Scientist: The surface our binder covers is a short helical stretch and nearby loops on a phage tail collar domain-containing protein from Rhodospirillales. The binder is a 79-residue minibinder.

The target sequence is: MNRKKTRISLAAATLALGTGVSMFSAPAYACGEDTYLGSICAVAAKYCPSGFLPAQGQLLSTSQNQALYYLLGNTYGGDGQTTFALPDLRGRTVTGVGSGPGLTPVPLGQRRGQEGVTLTPAQVPTANGPLSSGNQAATQTVPTLPPQLGLTYCISTGGLFPPQP

The starting design is: SESELSRILNRTFAGKGPDEPLSDADLDVLMDRIAREAKNKRAAAMLIHIIRYLREEGAPTSIASILQLIEVVDRTANQ

The two are predicted to dock like this:
Amino acid sequence: MNRKKTRISLAAATLALGTGVSMFSAPAYACGEDTYLGSICAVAAKYCPSGFLPAQGQLLSTSQNQALYYLLGNTYGGDGQTTFALPDLRGRTVTGVGSGPGLTPVPLGQRRGQEGVTLTPAQVPTANGPLSSGNQAATQTVPTLPPQLGLTYCISTGGLFPPQP
Amino acid sequence: SESELSRILNRTFAGKGPDEPLSDADLDVLMDRIAREAKNKRAAAMLIHIIRYLREEGAPTSIASILQLIEVVDRTANQ
Repeated sequence: MNRKKTRISLAAATLALGTGVSMFSAPAYACGEDTYLGSICAVAAKYCPSGFLPAQGQLLSTSQNQALYYLLGNTYGGDGQTTFALPDLRGRTVTGVGSGPGLTPVPLGQRRGQEGVTLTPAQVPTANGPLSSGNQAATQTVPTLPPQLGLTYCISTGGLFPPQP
Repeated sequence: SESELSRILNRTFAGKGPDEPLSDADLDVLMDRIAREAKNKRAAAMLIHIIRYLREEGAPTSIASILQLIEVVDRTANQ
């Protein structure tokens, strides 16, 4: 009496699992053809794919890149009328924009940090205490860079216009 | 296929050269025609918002530059 209901339920469950697995084939392409304008992606190659430029601070014409100019403005440079700049990521790490709890606020396009810190003579430790300010050889530069690996950062200049929330 | 927005642009400025600068008054006429005549209201709204920004910033515009912008807008709106 319950065997038909059990077979129908089992067959329905099997079909549902099959259809659910098929729904995992969503595209997730960094530097893909349908990337939103202004999206940034990293590639291990020496050049960016078609529709992307390397993020190296180059100036673009506002008249030839009007949609991208609307999104970026002159945030990264340019005269803000005939030219605007792309972000320059050469030698830089990316960080989140905004005001995280207990953190210094980061506005969009903010550049910060140093590759090295130059110590004053008083800041240089020795066995007999800090060096005197009168010693020119006591000025030291201490590197601040962690271990890093350079990739090519690319920005979409030929993609879709992102919808506003 | 030719975009409706491109047709509206070309009809609005018939007789102007493709690189001829468009004045603020030209842009106002264009935005008004797009708002009234375009069937794809999503594409029309995107285009109008960007043109208004370009005007506010004093960025030079031409038929040629707006045709390139329409290509981006249409590609997005037809997703």

How do they fit together?

Colleague: On the binder's third helix, Met46, Ile50, Tyr53 and Leu54 cover a patch formed by target Gln66, Tyr69, Tyr70 and Phe161. The fourth helix runs from target Ser63 to the loop spanning Gly158 to Phe161. These structures and the effects of every change are computed, not measured. Each candidate is compared with the working design, the best so far.

Scientist: Is Thr76Asn, in the fourth helix, worth pursuing for binding?

Colleague: No, it is predicted to bind worse. Binder Thr76 rests against target Phe161 and hydrogen-bonds to its backbone. Asparagine keeps both interactions and adds target Leu160, while binder Val72 reaches target Ala67, so the contacts don't explain the decline.

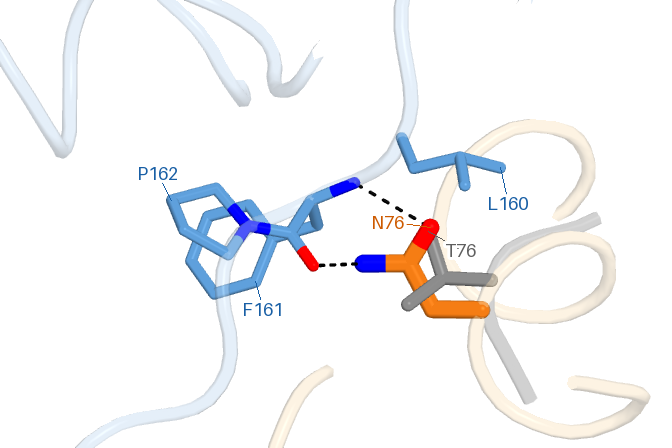
Thr76Asn beside target Leu160, Phe161 and Pro162, with the old side chain gray, the new one orange and target residues blue. These views use one predicted model apiece and draw its polar contacts as dashes; the discussion ignores those that don't recur across predictions.

Scientist: How does Thr76Leu fare against the working design?

Colleague: It fares far worse in the prediction, with no reliable placement on the target. Leucine is larger and lacks the hydroxyl that can bond to the backbone of target Phe161. That may matter, though asparagine shows that a hydrogen bond alone isn't enough.

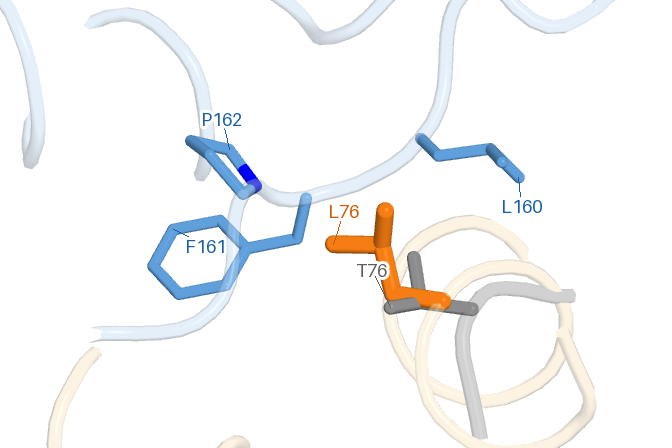
Thr76Leu laid onto the earlier design's pose, near target Leu160, Phe161 and Pro162.

Scientist: Could Ser65Ile, early in the fourth helix, weaken the interaction?

Colleague: Yes, it is expected to weaken it greatly. Binder Ser65 touches target Ser63 and hydrogen-bonds to target Gln66. With isoleucine the binding arrangement becomes uncertain, perhaps because a branched hydrocarbon suits these polar neighbours poorly.

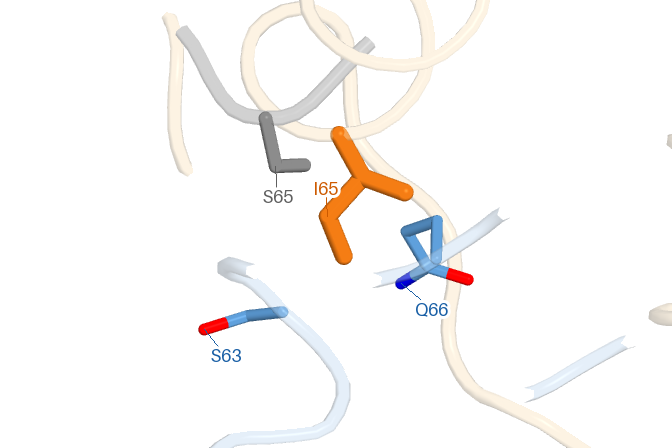
Ser65Ile with target Ser63 and Gln66.

Scientist: Is Tyr53Leu, in the third helix, a favourable change?

Colleague: No, it is predicted to be strongly unfavourable. Binder Tyr53 lies against target Tyr69 and Tyr70, whereas the leucine candidate has no convincing fit. Leucine is hydrophobic, but probably cannot replace a broad ring among other rings.

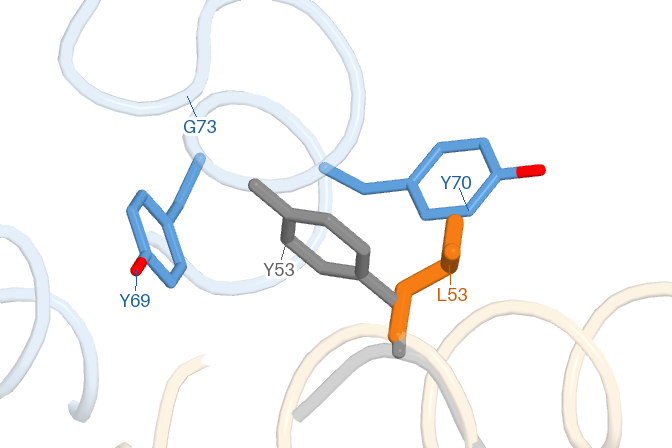
Tyr53Leu overlaid on the earlier design's pose, with target Tyr69, Tyr70 and Gly73.

Scientist: Is binding impaired by Met46Phe, earlier in that helix?

Colleague: Yes, predicted binding is severely impaired. Phenylalanine keeps methionine's contact with target Phe161, but binder Ile50 loses its own. Binder His49 gains packing and a hydrogen bond with target Tyr70, and binder Val72 meets target Ala67. The rigid ring may disturb the fit around Phe161 more than those gains can repay.

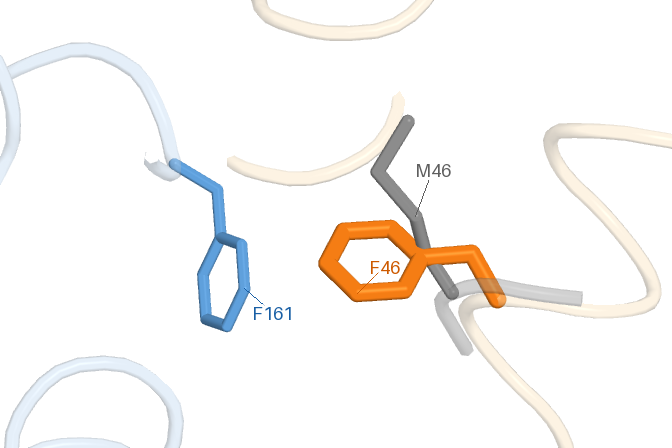
Met46Phe next to target Phe161.

Scientist: True or false: Tyr53Ile would outperform the working design.

Colleague: False, it is expected to underperform badly, and the modelled complex is too uncertain to read. Isoleucine branches close to the backbone and, like leucine, presumably lacks the reach and flat face to cover target Tyr69 and Tyr70.

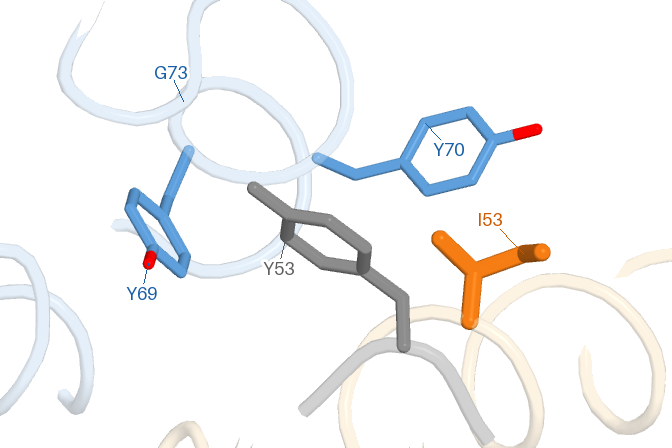
Tyr53Ile beside target Tyr69, Tyr70 and Gly73.

Scientist: Is Ser65Trp worth pursuing?

Colleague: No, its computed binding is far worse, with no dependable orientation. Tryptophan puts a large double ring where serine fits beside target Ser63 and Gln66. Together with Ser65Ile, this suggests little tolerance for hydrophobic bulk here.

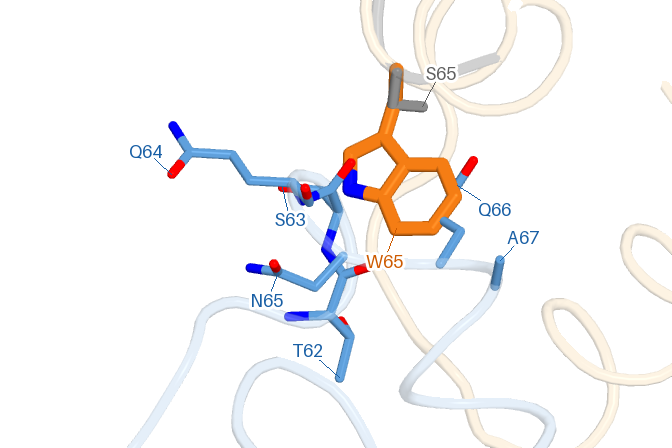
Ser65Trp laid onto the earlier design's pose, along target Thr62 through Ala67.

Scientist: How does Ile50His, in the third helix, fare?

Colleague: Far worse, according to the prediction. Binder Ile50 nestles against target Tyr70 and Phe161, and the histidine candidate cannot be placed reliably. A polar ring may be costly to bury between those aromatic side chains, and its shape differs too.

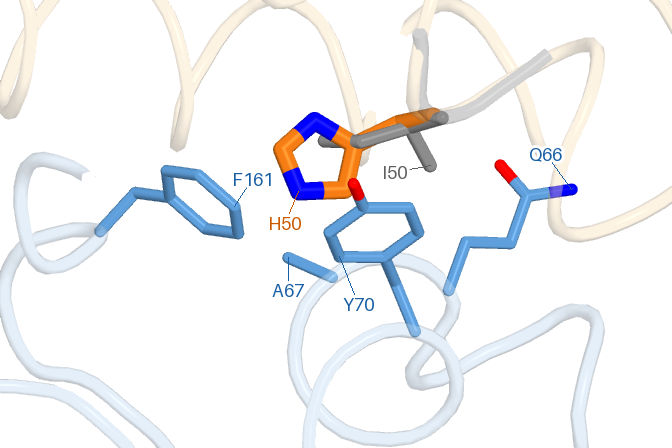
Ile50His superimposed on the earlier design's pose, with target Gln66, Ala67, Tyr70 and Phe161.

Scientist: Could Leu54Asp, a turn further along, weaken the interaction?

Colleague: Yes, it is predicted to weaken it sharply. Binder Leu54 leans on target Gln66 and Tyr69, but no trustworthy arrangement emerges with aspartate. A short, charged side chain likely gives up that packing and resists being shielded from water.

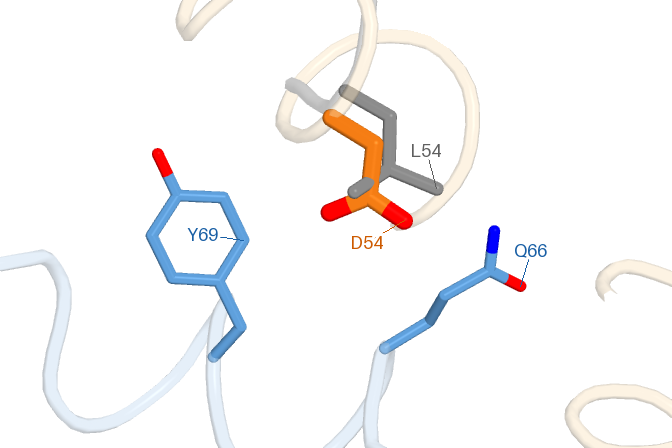
Leu54Asp placed on the earlier design's pose, beside target Gln66 and Tyr69.

Scientist: Would you call Tyr53Thr favourable for binding?

Colleague: No, it is computed to be very unfavourable, and the binder's position is unresolved. Threonine retains a hydroxyl but offers little surface to target Tyr69 and Tyr70. As with leucine and isoleucine, losing the ring is the plausible cause.

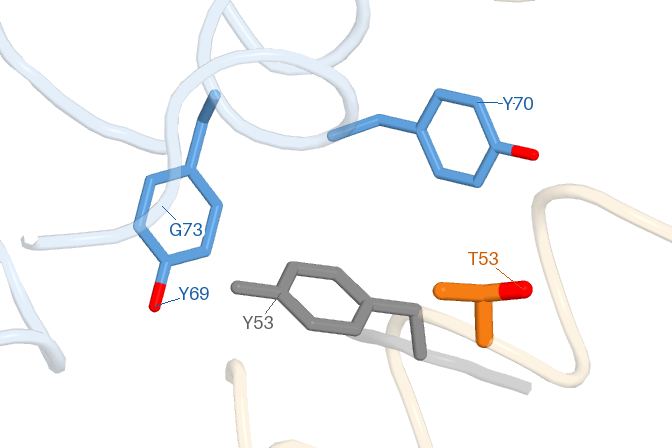
Tyr53Thr near target Tyr69, Tyr70 and Gly73.

Scientist: Is binding impaired by Ala59Tyr, in the loop between the third and fourth helices?

Colleague: Yes, heavily, in the prediction. Binder Ala59 only grazes target Thr62, Tyr69 and Gln81, and tyrosine leaves the docking in doubt. The ring may crowd those neighbours or distort the loop. The starting sequence remains the working design.

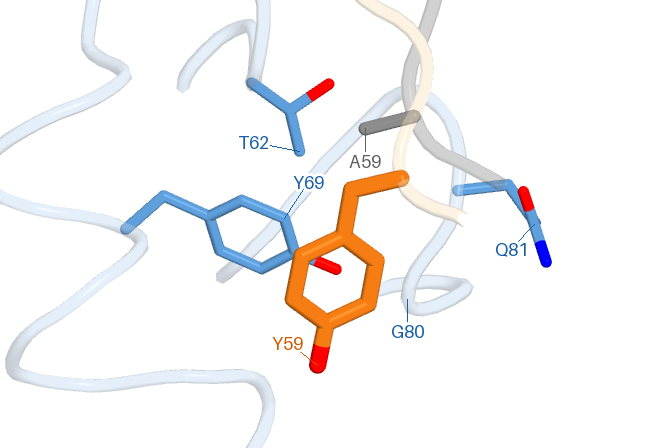
Ala59Tyr with target Thr62, Tyr69, Gly80 and Gln81.

Scientist: True or false: Ile50Met would bind better than the working design.

Colleague: False, it is predicted to fall far behind, without a credible bound arrangement. Methionine is hydrophobic but longer and more flexible, so the site against target Tyr70 and Phe161 seems to need isoleucine's compact, branched shape as well.

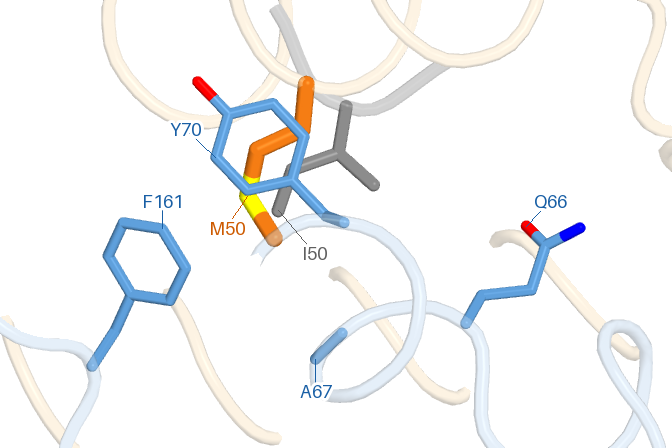
Ile50Met among target Gln66, Ala67, Tyr70 and Phe161.

Scientist: Is His49Lys, in the third helix, worth pursuing?

Colleague: Yes, it is predicted to bind better. Binder His49 hardly reaches target Tyr70, while lysine lies against it and hydrogen-bonds to target Gln164. Its long carbon chain probably supplies the packing while carrying the amino group to a polar partner. This candidate becomes the working design.

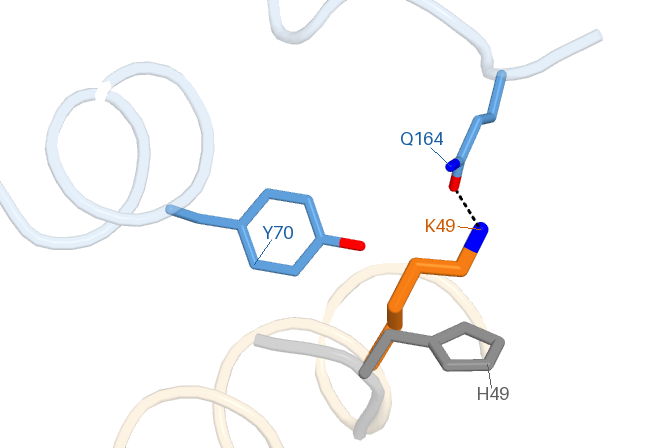
His49Lys beside target Tyr70 and Gln164.

Scientist: How does Leu54Ile fare when added to that design?

Colleague: It fares better in the prediction. Isoleucine keeps leucine's contacts with target Gln66 and Tyr69, and the differences appear nearby. Target Gln66 gains packing from binder Ile50 and hydrogen-bonds to binder Thr61 instead of Ser65. The backbone of binder Glu57 also bonds to target Gln81. Moving the side chain's branch may let this region settle more snugly. The working design now carries His49Lys/Leu54Ile.

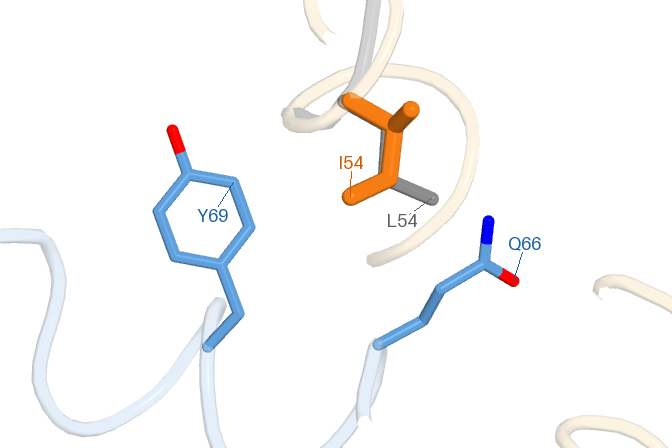
Leu54Ile with target Gln66 and Tyr69.

Scientist: Could Lys49Phe weaken the interaction?

Colleague: Yes, it is expected to weaken it. Phenylalanine loses lysine's hydrogen bond to target Gln164 and only brushes target Tyr70. Like histidine, it suggests that a ring here cannot follow the path of a flexible chain. Lysine stays.

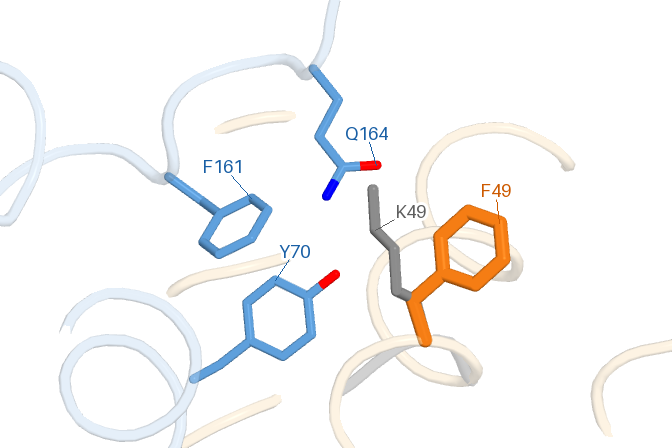
Lys49Phe near target Tyr70, Phe161 and Gln164.

Scientist: Is Ile50Phe a favourable change?

Colleague: No, the prediction is strongly unfavourable. In the working design, binder Ile50 is surrounded by target Gln66, Ala67, Tyr70 and Phe161. Phenylalanine yields no reliable complex and may be too bulky. Alongside histidine and methionine, it points to a strict shape requirement.

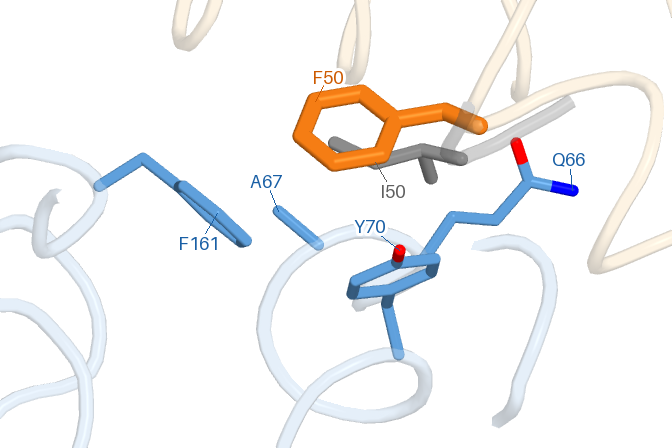
Ile50Phe among target Gln66, Ala67, Tyr70 and Phe161.

Scientist: Which design is best overall?

Colleague: His49Lys/Leu54Ile, which has a confidently modelled interface and is predicted to bind far better than the start.

Its sequence is: SESELSRILNRTFAGKGPDEPLSDADLDVLMDRIAREAKNKRAAAMLIKIIRYIREEGAPTSIASILQLIEVVDRTANQ

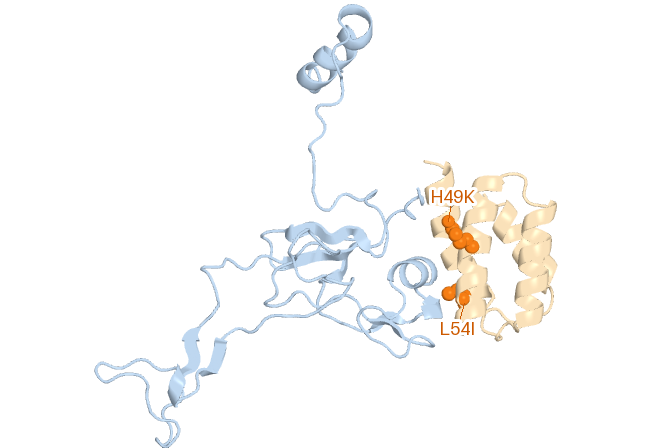
The whole final complex, with the target pale blue, the binder pale orange and the His49Lys/Leu54Ile side chains as orange spheres.

Scientist: So what does this target want from a binder?

Colleague: The predictions favour closely fitted side chains over target Tyr69, Tyr70 and Phe161. On the binder, that means flexible methionine at 46, compact isoleucine at 50 and 54, and an aromatic ring at 53. Around that centre they favour polar residues: a long lysine at 49 reaching target Gln164, a small serine at 65 bonding to the backbone of target Ser63, and threonine at 76 bonding to the backbone of target Phe161.

Binder Leu69 also covers target Gln66 and Ala67, and binder Arg75 bonds to the backbone of target Gly158 and Gly159, though no candidate tests either.

The predictions argue against added bulk at binder positions 46, 59 and 65, a reshaped side chain at 50 or 76, a small non-aromatic residue at 53, aspartate at 54 and a ring at 49. Although this target surface is rich in aromatic residues, it appears to reward exact fit more than extra rings.